Q: The target is a bacterial RelE/StbE family addiction module toxin: MLQIHFSKQFKKDYKKILKNKKVLKRLQEVISILAQNKELDKNCYPHFLKGKYQKYQECHVLPDLLLIYRIDNNKLILYLIRISSHSEIFE

The starting antibody Fv, numbered sequentially along each chain, is: VH: EVKLLESGPGLVAPSESLSITCTISGFSLTVFAVSWIRQPPGKGLEWLGVIWILGDSDFNSLFKSRLSITRDNSKSQVFLEMDSLQTDDTAMYYCAKADSYSGLDYWGQGTSVTVSS VL: EIVMTQSPKFMSTSIGDRVNITCKATQNVGKRVTWYQQKPGQSPQALIFLASKRFTGVPARFTGSGSGTDFTLTINNVKSEDLADYFCLQHDDAEYTFGSGTKLEIK

Backbone model:
């Protein structure tokens, strides 16, 4: 099991979604799978980012809701970086 | 190795409150949610609510005004509180581990609660 | 809330028979349906998850099918130890709901 670490930006992003119970449930289900250090379902489209951020991964919690995360297997930590729409993260 | 064990009062007088403790082992409350379920004698299963891995709770809308679900991660315990019990709240009460894909995969043995004078 | 309409409520069958139990959801729940077996005097035991996948140790005669709103649990070659109540659960919504249950008796 991985320890979970929340970035400051993740906490800000998270506050925006607190009111939607189904979205919150889906996010916590994805985090649970990642904390077990298990592979996500293909429908989440998990993949590594490219370039200097190549240790970071992204996945779809919902079609337009992306989780950006990093796993440190040496420290057994799951870092949660962002939870937001594609346009808010990349534009 | 996954185990859940409910501990409750057995008998509760009408209008009083119910407190049940679920003690878990073999998994972490920060990784798996825990749900509460009850089953009145000879009847079906009623989902009561859940405490999620980030500490948020959700409830069956029929019971929401009477329920509280909290936890103590350091003790591996989840707590169900229900107010204003009546005789029709007599049931077996279960806690269960919630899994992202498999629903409620491991259940406790249940604890019997009877509401009677 | 998502209602799970389970049928039949009661079924009496013979050893070796094939039994179908259905659940219909009022809304699309994808494949997030889990089936449970509850033998007399016991807590529920999980049989099938994601509509069609067996939990470890569940005999192959138990199969599940469906997606969206219509789901079926099939018991092939019924055995005496299959005497139990059976329940579906949708867990797609934040508020989980069970079907009303099916009591299976063996003649």
């Amino acid at each position: 099991m991985l320890q979970i670490h929340f970035s400051k930006q993740f906490k800000k992003d998270y506050k925006k979604i607190l009111k939607n119970k189904k979205v919150l449930k889906r996010l916590q289900e994805v985090i649970s799978i990642l904390a077990q250090n298990k592979e996500l379902d293909k429908n989440c489209y998990p993949h590594f980012l490219k370039g200097k951020y190549q240790k970071y991964q992204e996945c779809h919690v919902l079609p337009d809701l992306l989780l950006i995360y990093r796993i440190d297997n040496n420290k057994l930590i799951l870092y949660l970086i962002r939870i937001s729409s594609h346009s808010e993260i990349f534009e | 190795e996954v185990k859940l064990l409910e501990s409750g009062p057995g008998l509760v007088a009408p209008s009083e409150s119910l407190s049940i403790t679920c003690t878990i082992s073999g998994f972490s409350l920060t990784v798996f949610a825990v749900s509460w379920i009850r089953q009145p004698p000879g009847k079906g299963l009623e989902w009561l609510g859940v405490i999620w891995i980030l500490g948020d709770s959700d409830f069956n809308s029929l019971f929401k005004s009477r329920l509280s679900i909290t936890r103590d991660n350091s003790k591996s315990q989840v707590f169900l509180e229900m107010d204003s019990l009546q005789t029709d709240d007599t049931a077996m009460y279960y806690c269960a581990k919630a899994d992202s894909y498999s629903g409620l995969d491991y259940w406790g043995q249940g604890t019997s609660v009877t509401v009677s004078s | 809330e998502i209602v799970m309409t389970q049928s039949p409520k009661f079924m009496s069958t013979s050893i070796g028979d094939r039994v179908n139990i259905t659940c219909k959801a009022t809304q699309n729940v994808g494949k997030r349906v889990t089936w449970y077996q509850q033998k007399p005097g016991q807590s529920p035991q999980a049989l099938i998850f994601l509509a069609s996948k067996r939990f470890t140790g569940v005999p192959a005669r138990f199969t599940g099918s469906g997606s969206g709103t219509d789901f079926t649990l099939t018991i092939n070659n019924v055995k005496s130890e299959d005497l139990a109540d059976y329940f579906c659960l949708q867990h797609d919504d934040a508020e989980y709901t069970f079907g009303s249950g099916t009591k299976l008796e063996i003649k």

A: All structures and outcomes here come from a prediction model, and real binding may differ.

Q: What does heavy-chain L54K do?

A: The variant ranks far lower, and the starting design remains the baseline. Leu54 lies against the target's Phe6, Tyr14 and Gln28, with a backbone hydrogen bond to Gln28. With lysine, the model finds no reliable binding mode, probably because a charge suits this largely aromatic patch poorly.

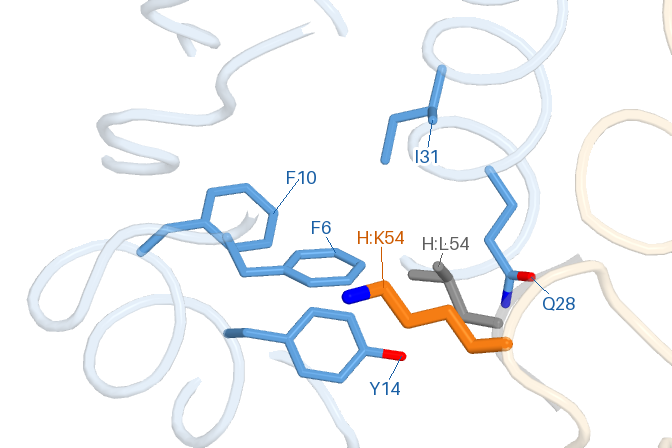
Heavy-chain L54K overlaid on the baseline pose near target Phe6, Tyr14 and Gln28, with the old side chain gray, the new one orange and target residues blue. In every panel, a dashed line is a polar contact in that particular model; a bond that most other predictions lack is treated as absent in the text.

Q: What about heavy-chain F32H with S100T?

A: They rank level with the baseline and are not kept. Phe32 rests against target Met1 and Gln36, whereas histidine only grazes Ser32 and Gln36. Thr100, like serine, hydrogen-bonds to the backbone of target Glu29 and contacts Glu29 and Ile33, so the small hydroxyl's role seems preserved.

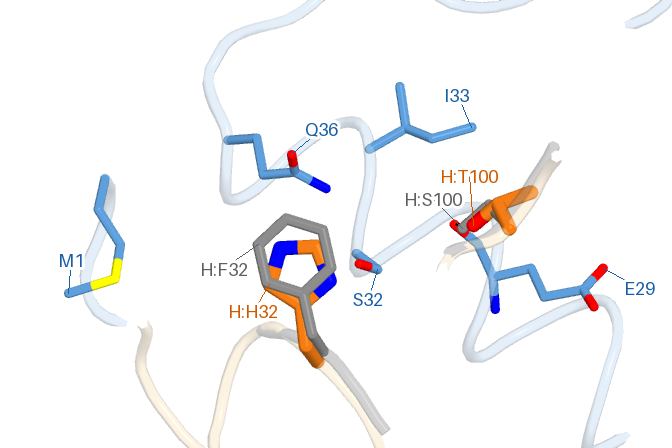
Heavy-chain F32H and S100T with target Met1, Glu29, Ile33 and Gln36.

Q: And heavy-chain S57T with light-chain H91N?

A: This variant is far inferior by the score and is dropped. Heavy-chain Ser57 has no steady target contact, while light-chain His91 hydrogen-bonds through its backbone to target Lys25. The variant's placement is uncertain. Either replacement might disturb its loop, but the contacts do not explain the result.

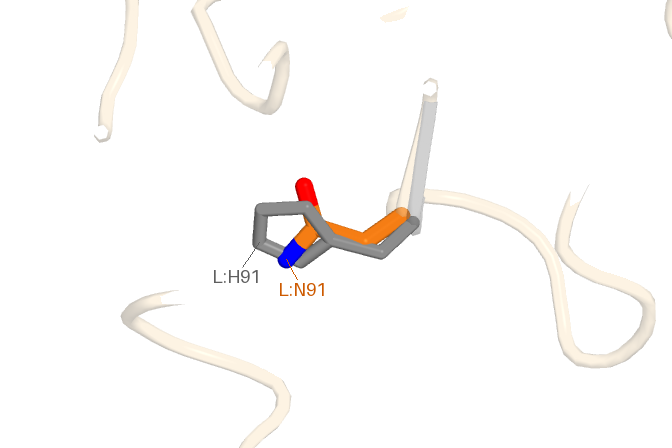
Light-chain H91N overlaid on the baseline pose, with no target residue close enough to draw.

Q: How do heavy-chain T30D and D58S fare?

A: The pair ranks higher and becomes the baseline. Residue 30 only brushes target Ile4, before and after. Asp58 lies against target Lys21, which serine scarcely reaches, and heavy-chain Phe32 loses its contact with Met1. These thinner contacts do not explain the gain, and neither replacement can be credited alone.

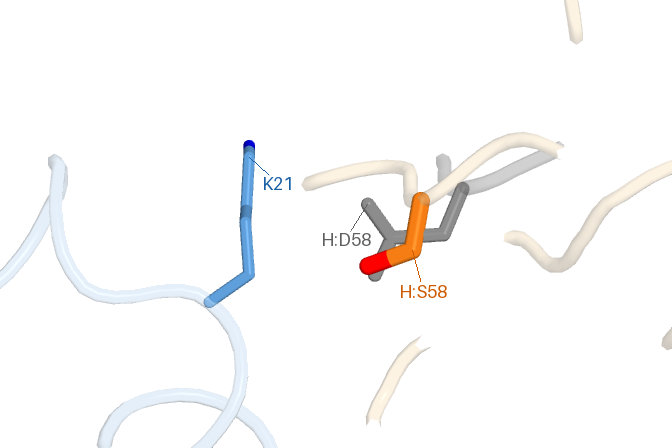
Heavy-chain D58S beside target Lys21.

Q: What happens with heavy-chain F32R and Y101L?

A: The ranking falls far lower, so both are discarded. In the baseline, Phe32 meets target Gln36 and Tyr101 covers Ile33, near the end of a helix. The variant has no dependable pose. Losing both rings while adding a charge may be too disruptive, though the effects cannot be separated.

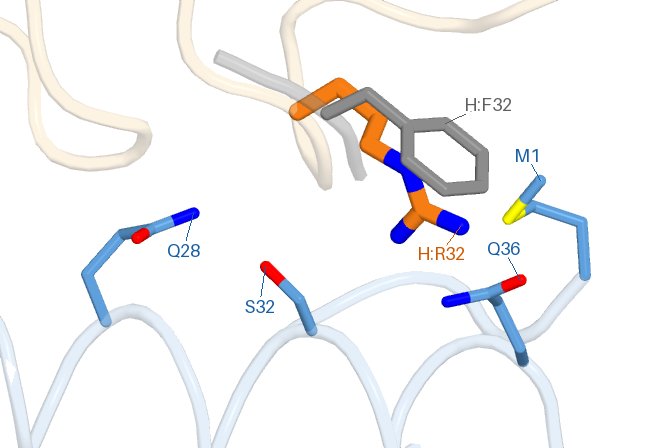
Heavy-chain F32R among target Met1, Gln28, Ser32 and Gln36.

Q: What about heavy-chain D56A?

A: It ranks about the same, and Asp56 stays. The aspartate hydrogen-bonds to target Tyr14 and Gln28 and touches Leu24; alanine simply rests against Tyr14. Nearby, heavy-chain Val31 gains contact with Ile4, loses Gln36 and shifts its backbone hydrogen bond from Ser32 to Gln28. The aspartate's bonds appear dispensable, perhaps because the interface readjusts.

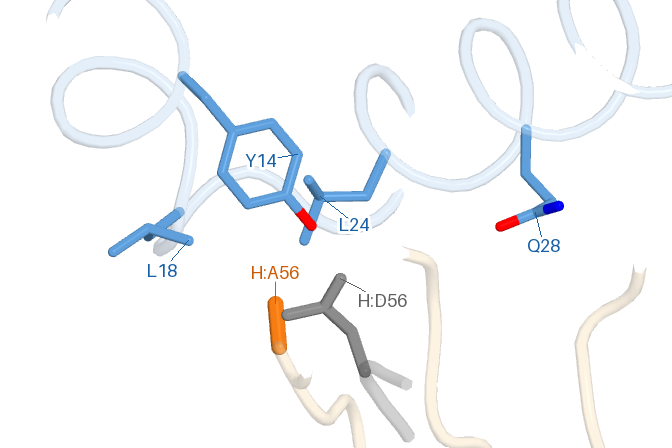
Heavy-chain D56A with target Tyr14, Leu18, Leu24 and Gln28.

Q: And light-chain R32K with Y96F?

A: The score puts this variant on a par with the baseline, which stands. Lys32 retains arginine's salt bridge to target Glu29 and still sits near the like-charged Lys25, though no longer near Arg26. Phe96 meets Lys25 as tyrosine does, suggesting that the hydroxyl adds little. Heavy-chain Phe32 also regains Met1.

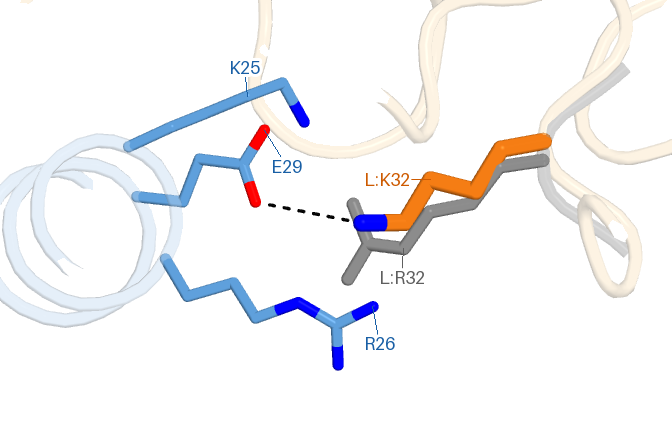
Light-chain R32K with target Lys25, Arg26 and Glu29.

Q: What does heavy-chain I53S do?

A: It is far inferior by the score and is not retained. Ile53 nestles against Gln28, Ile31 and Ser32 on the target helix, with a backbone hydrogen bond to Gln28. With serine, the model cannot place the antibody with confidence. A small polar side chain probably leaves that surface poorly covered.

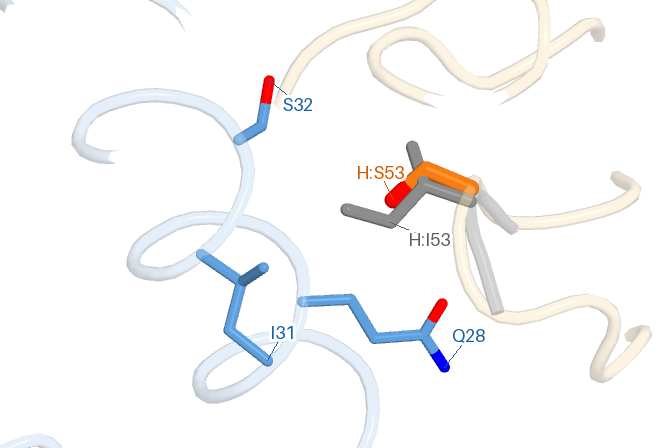
Heavy-chain I53S overlaid on the baseline pose near target Gln28, Ile31 and Ser32.

Q: How does heavy-chain S58N fare?

A: Asparagine is superior by the score and joins the baseline. It lies against target Lys21, which serine only skims. Heavy-chain Trp52 gains contacts with Lys21 and Leu24, and Phe32 recovers Met1, although Leu54 loses its backbone hydrogen bond to Gln28. The longer, neutral side chain may help this loop settle against the target.

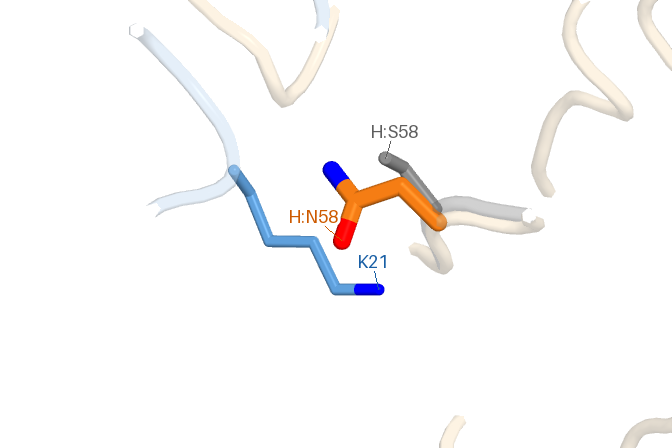
Heavy-chain S58N beside target Lys21.

Q: What about heavy-chain V31I with N58D?

A: Together they rank far lower, leaving the baseline unchanged. Ile31 keeps valine's contacts with target Met1, Ala35 and Gln36 and its backbone hydrogen bond to Ser32. Asp58 still touches Lys21. However, heavy-chain Trp52 loses Lys21 and Leu24, and Ser57 loses a backbone hydrogen bond to Lys21, while Leu54 regains its bond to Gln28. Aspartate may seat the loop less well despite the opposite charge nearby, but the bulkier isoleucine could also be responsible.

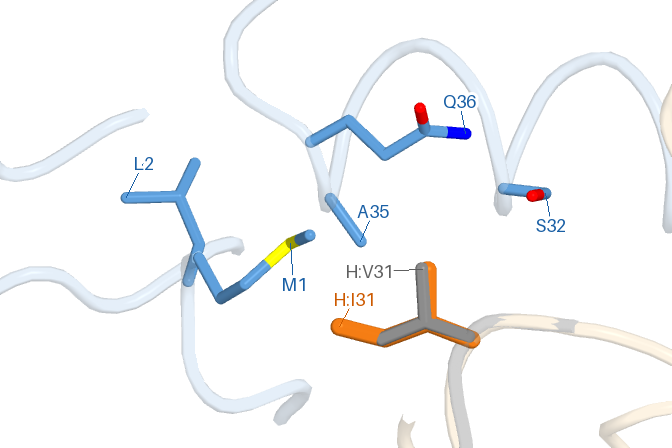
Heavy-chain V31I with target Met1, Ser32, Ala35 and Gln36.

Q: And heavy-chain D56P with light-chain D92W?

A: The ranking is essentially unchanged, and neither is carried forward. Heavy-chain Pro56 trades the hydrogen bond to target Tyr14 for nonpolar contact with Leu18, keeping Leu24. Light-chain Asp92 forms salt bridges with target Lys22 and Arg26 and a backbone hydrogen bond to Lys25, whereas tryptophan only brushes Lys25. Several heavy-chain contacts also shift. Either those polar bonds contribute little, or the new packing offsets their loss.

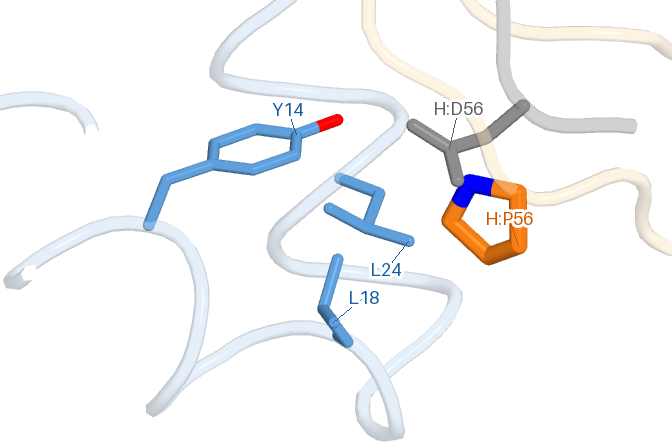
Heavy-chain D56P with target Tyr14, Leu18 and Leu24.

Q: What happens with heavy-chain S100D and light-chain D93N?

A: By the score, the pair is far inferior, so it is set aside. Heavy-chain Ser100 hydrogen-bonds to the backbone of target Glu29, while light-chain Asp93 lightly touches Lys22 and Lys25. No convincing pose emerges for the variant. Asp100 would put a negative charge beside Glu29, and Asn93 removes one near the lysines; either could hurt.

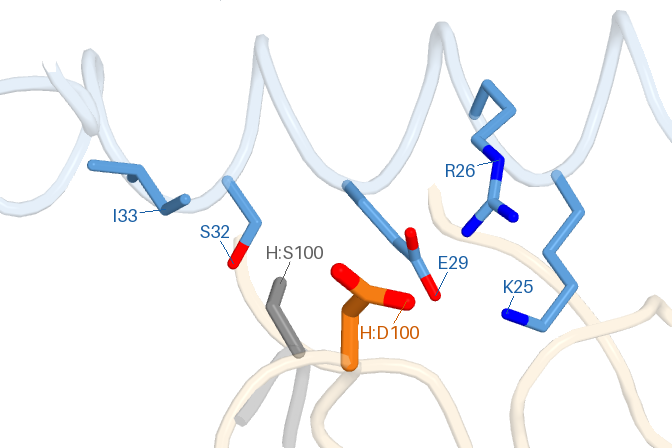
Heavy-chain S100D overlaid on the baseline pose near target Glu29, Ser32 and Ile33.

Q: What about heavy-chain L54A with light-chain D93Q?

A: This variant ranks far lower and is not adopted. Its docking is unresolved. Alanine probably cannot cover target Phe6 and Tyr14 as heavy-chain Leu54 does, which fits the result with lysine. Yet light-chain Asp93 again loses its charge near Lys22 and Lys25, so the cause is ambiguous.

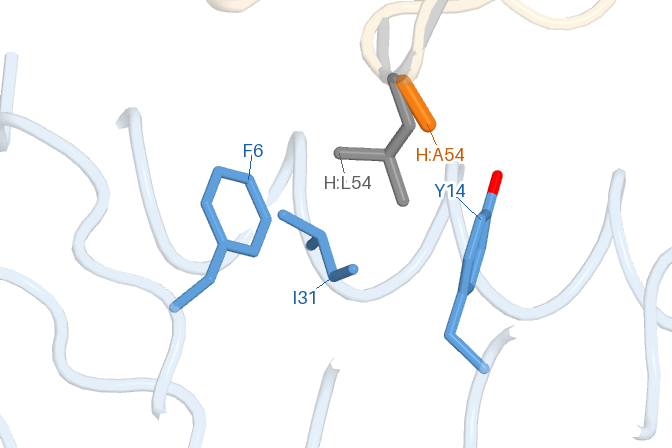
Heavy-chain L54A overlaid on the baseline pose near target Phe6, Tyr14 and Ile31.

Q: How does heavy-chain I53Y fare?

A: Tyrosine ranks far lower, and Ile53 stays. Isoleucine's fit against target Gln28, Ile31 and Ser32 gives way to an uncertain pose. Taken with the serine result, this suggests a site that needs a medium-sized nonpolar side chain, with the ring probably too bulky.

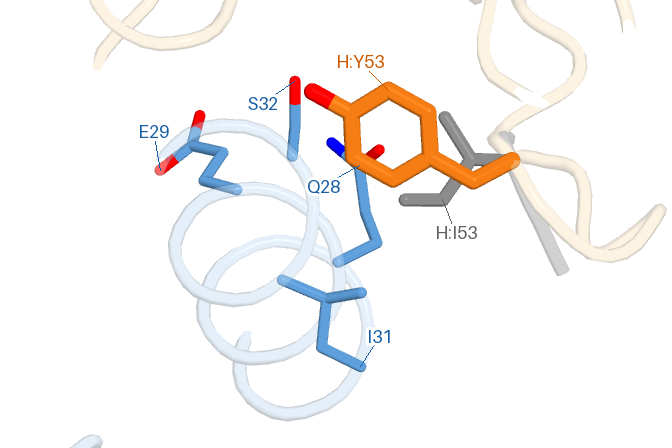
Heavy-chain I53Y overlaid on the baseline pose near target Gln28, Ile31 and Ser32.

Q: And heavy-chain F32W?

A: The two designs rank about equally, so Phe32 remains. Tryptophan meets target Met1 and Gln36 just as phenylalanine does. There seems to be room for a larger ring, but no benefit from it.

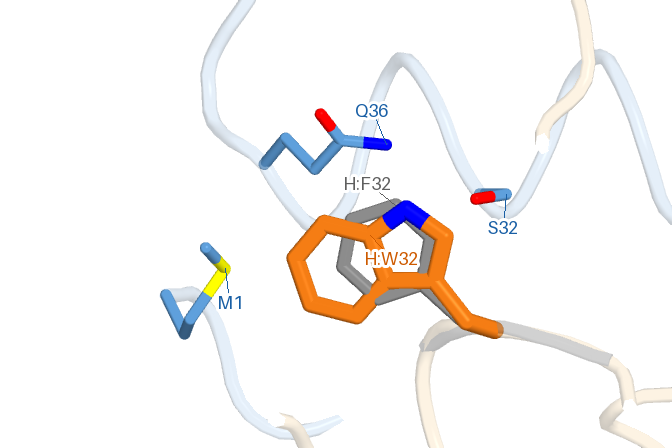
Heavy-chain F32W with target Met1, Ser32 and Gln36.

Q: Which design is best overall?

A: The one carrying heavy-chain T30D and D58N relative to the start. It ranks far higher than the starting design, and its interface is predicted with confidence. Its sequence is: VH: EVKLLESGPGLVAPSESLSITCTISGFSLDVFAVSWIRQPPGKGLEWLGVIWILGDSNFNSLFKSRLSITRDNSKSQVFLEMDSLQTDDTAMYYCAKADSYSGLDYWGQGTSVTVSS VL: EIVMTQSPKFMSTSIGDRVNITCKATQNVGKRVTWYQQKPGQSPQALIFLASKRFTGVPARFTGSGSGTDFTLTINNVKSEDLADYFCLQHDDAEYTFGSGTKLEIK

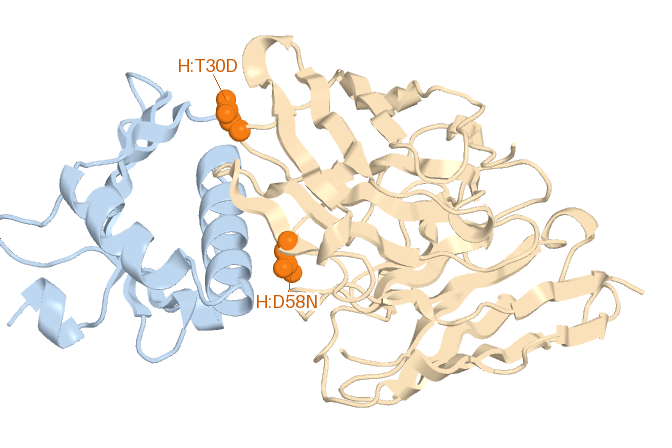
The final complex, with the target pale blue, the binder pale orange and side chains that differ from the start as orange spheres.

Q: What does this target want from a binder?

A: The predictions favor medium-sized nonpolar side chains in the second heavy-chain binding loop: Ile53 against target Gln28, Ile31 and Ser32, and Leu54 against Phe6 and Tyr14. Beside target Lys21, they favor neutral heavy-chain Asn58 over serine, with Trp52 lying along the same helix. Heavy-chain Val31, a ring at 32, a small hydroxyl at 100 and Tyr101 cover the helix's far end and Met1. Heavy-chain position 56 is permissive.

On the light chain, a positive residue at 32 pairs with target Glu29, and a ring at 96 meets Lys25. Asp92's salt bridges appear replaceable, at least alongside heavy-chain Pro56.

The clearest things to avoid are serine or tyrosine at heavy-chain 53 and lysine at 54. Heavy-chain Ile31, Arg32, Ala54, Thr57, Asp100, Leu101 and a return to Asp58 are also suspect, as are light-chain Asn91 and the loss of Asp93, but the evidence against each comes only from paired replacements.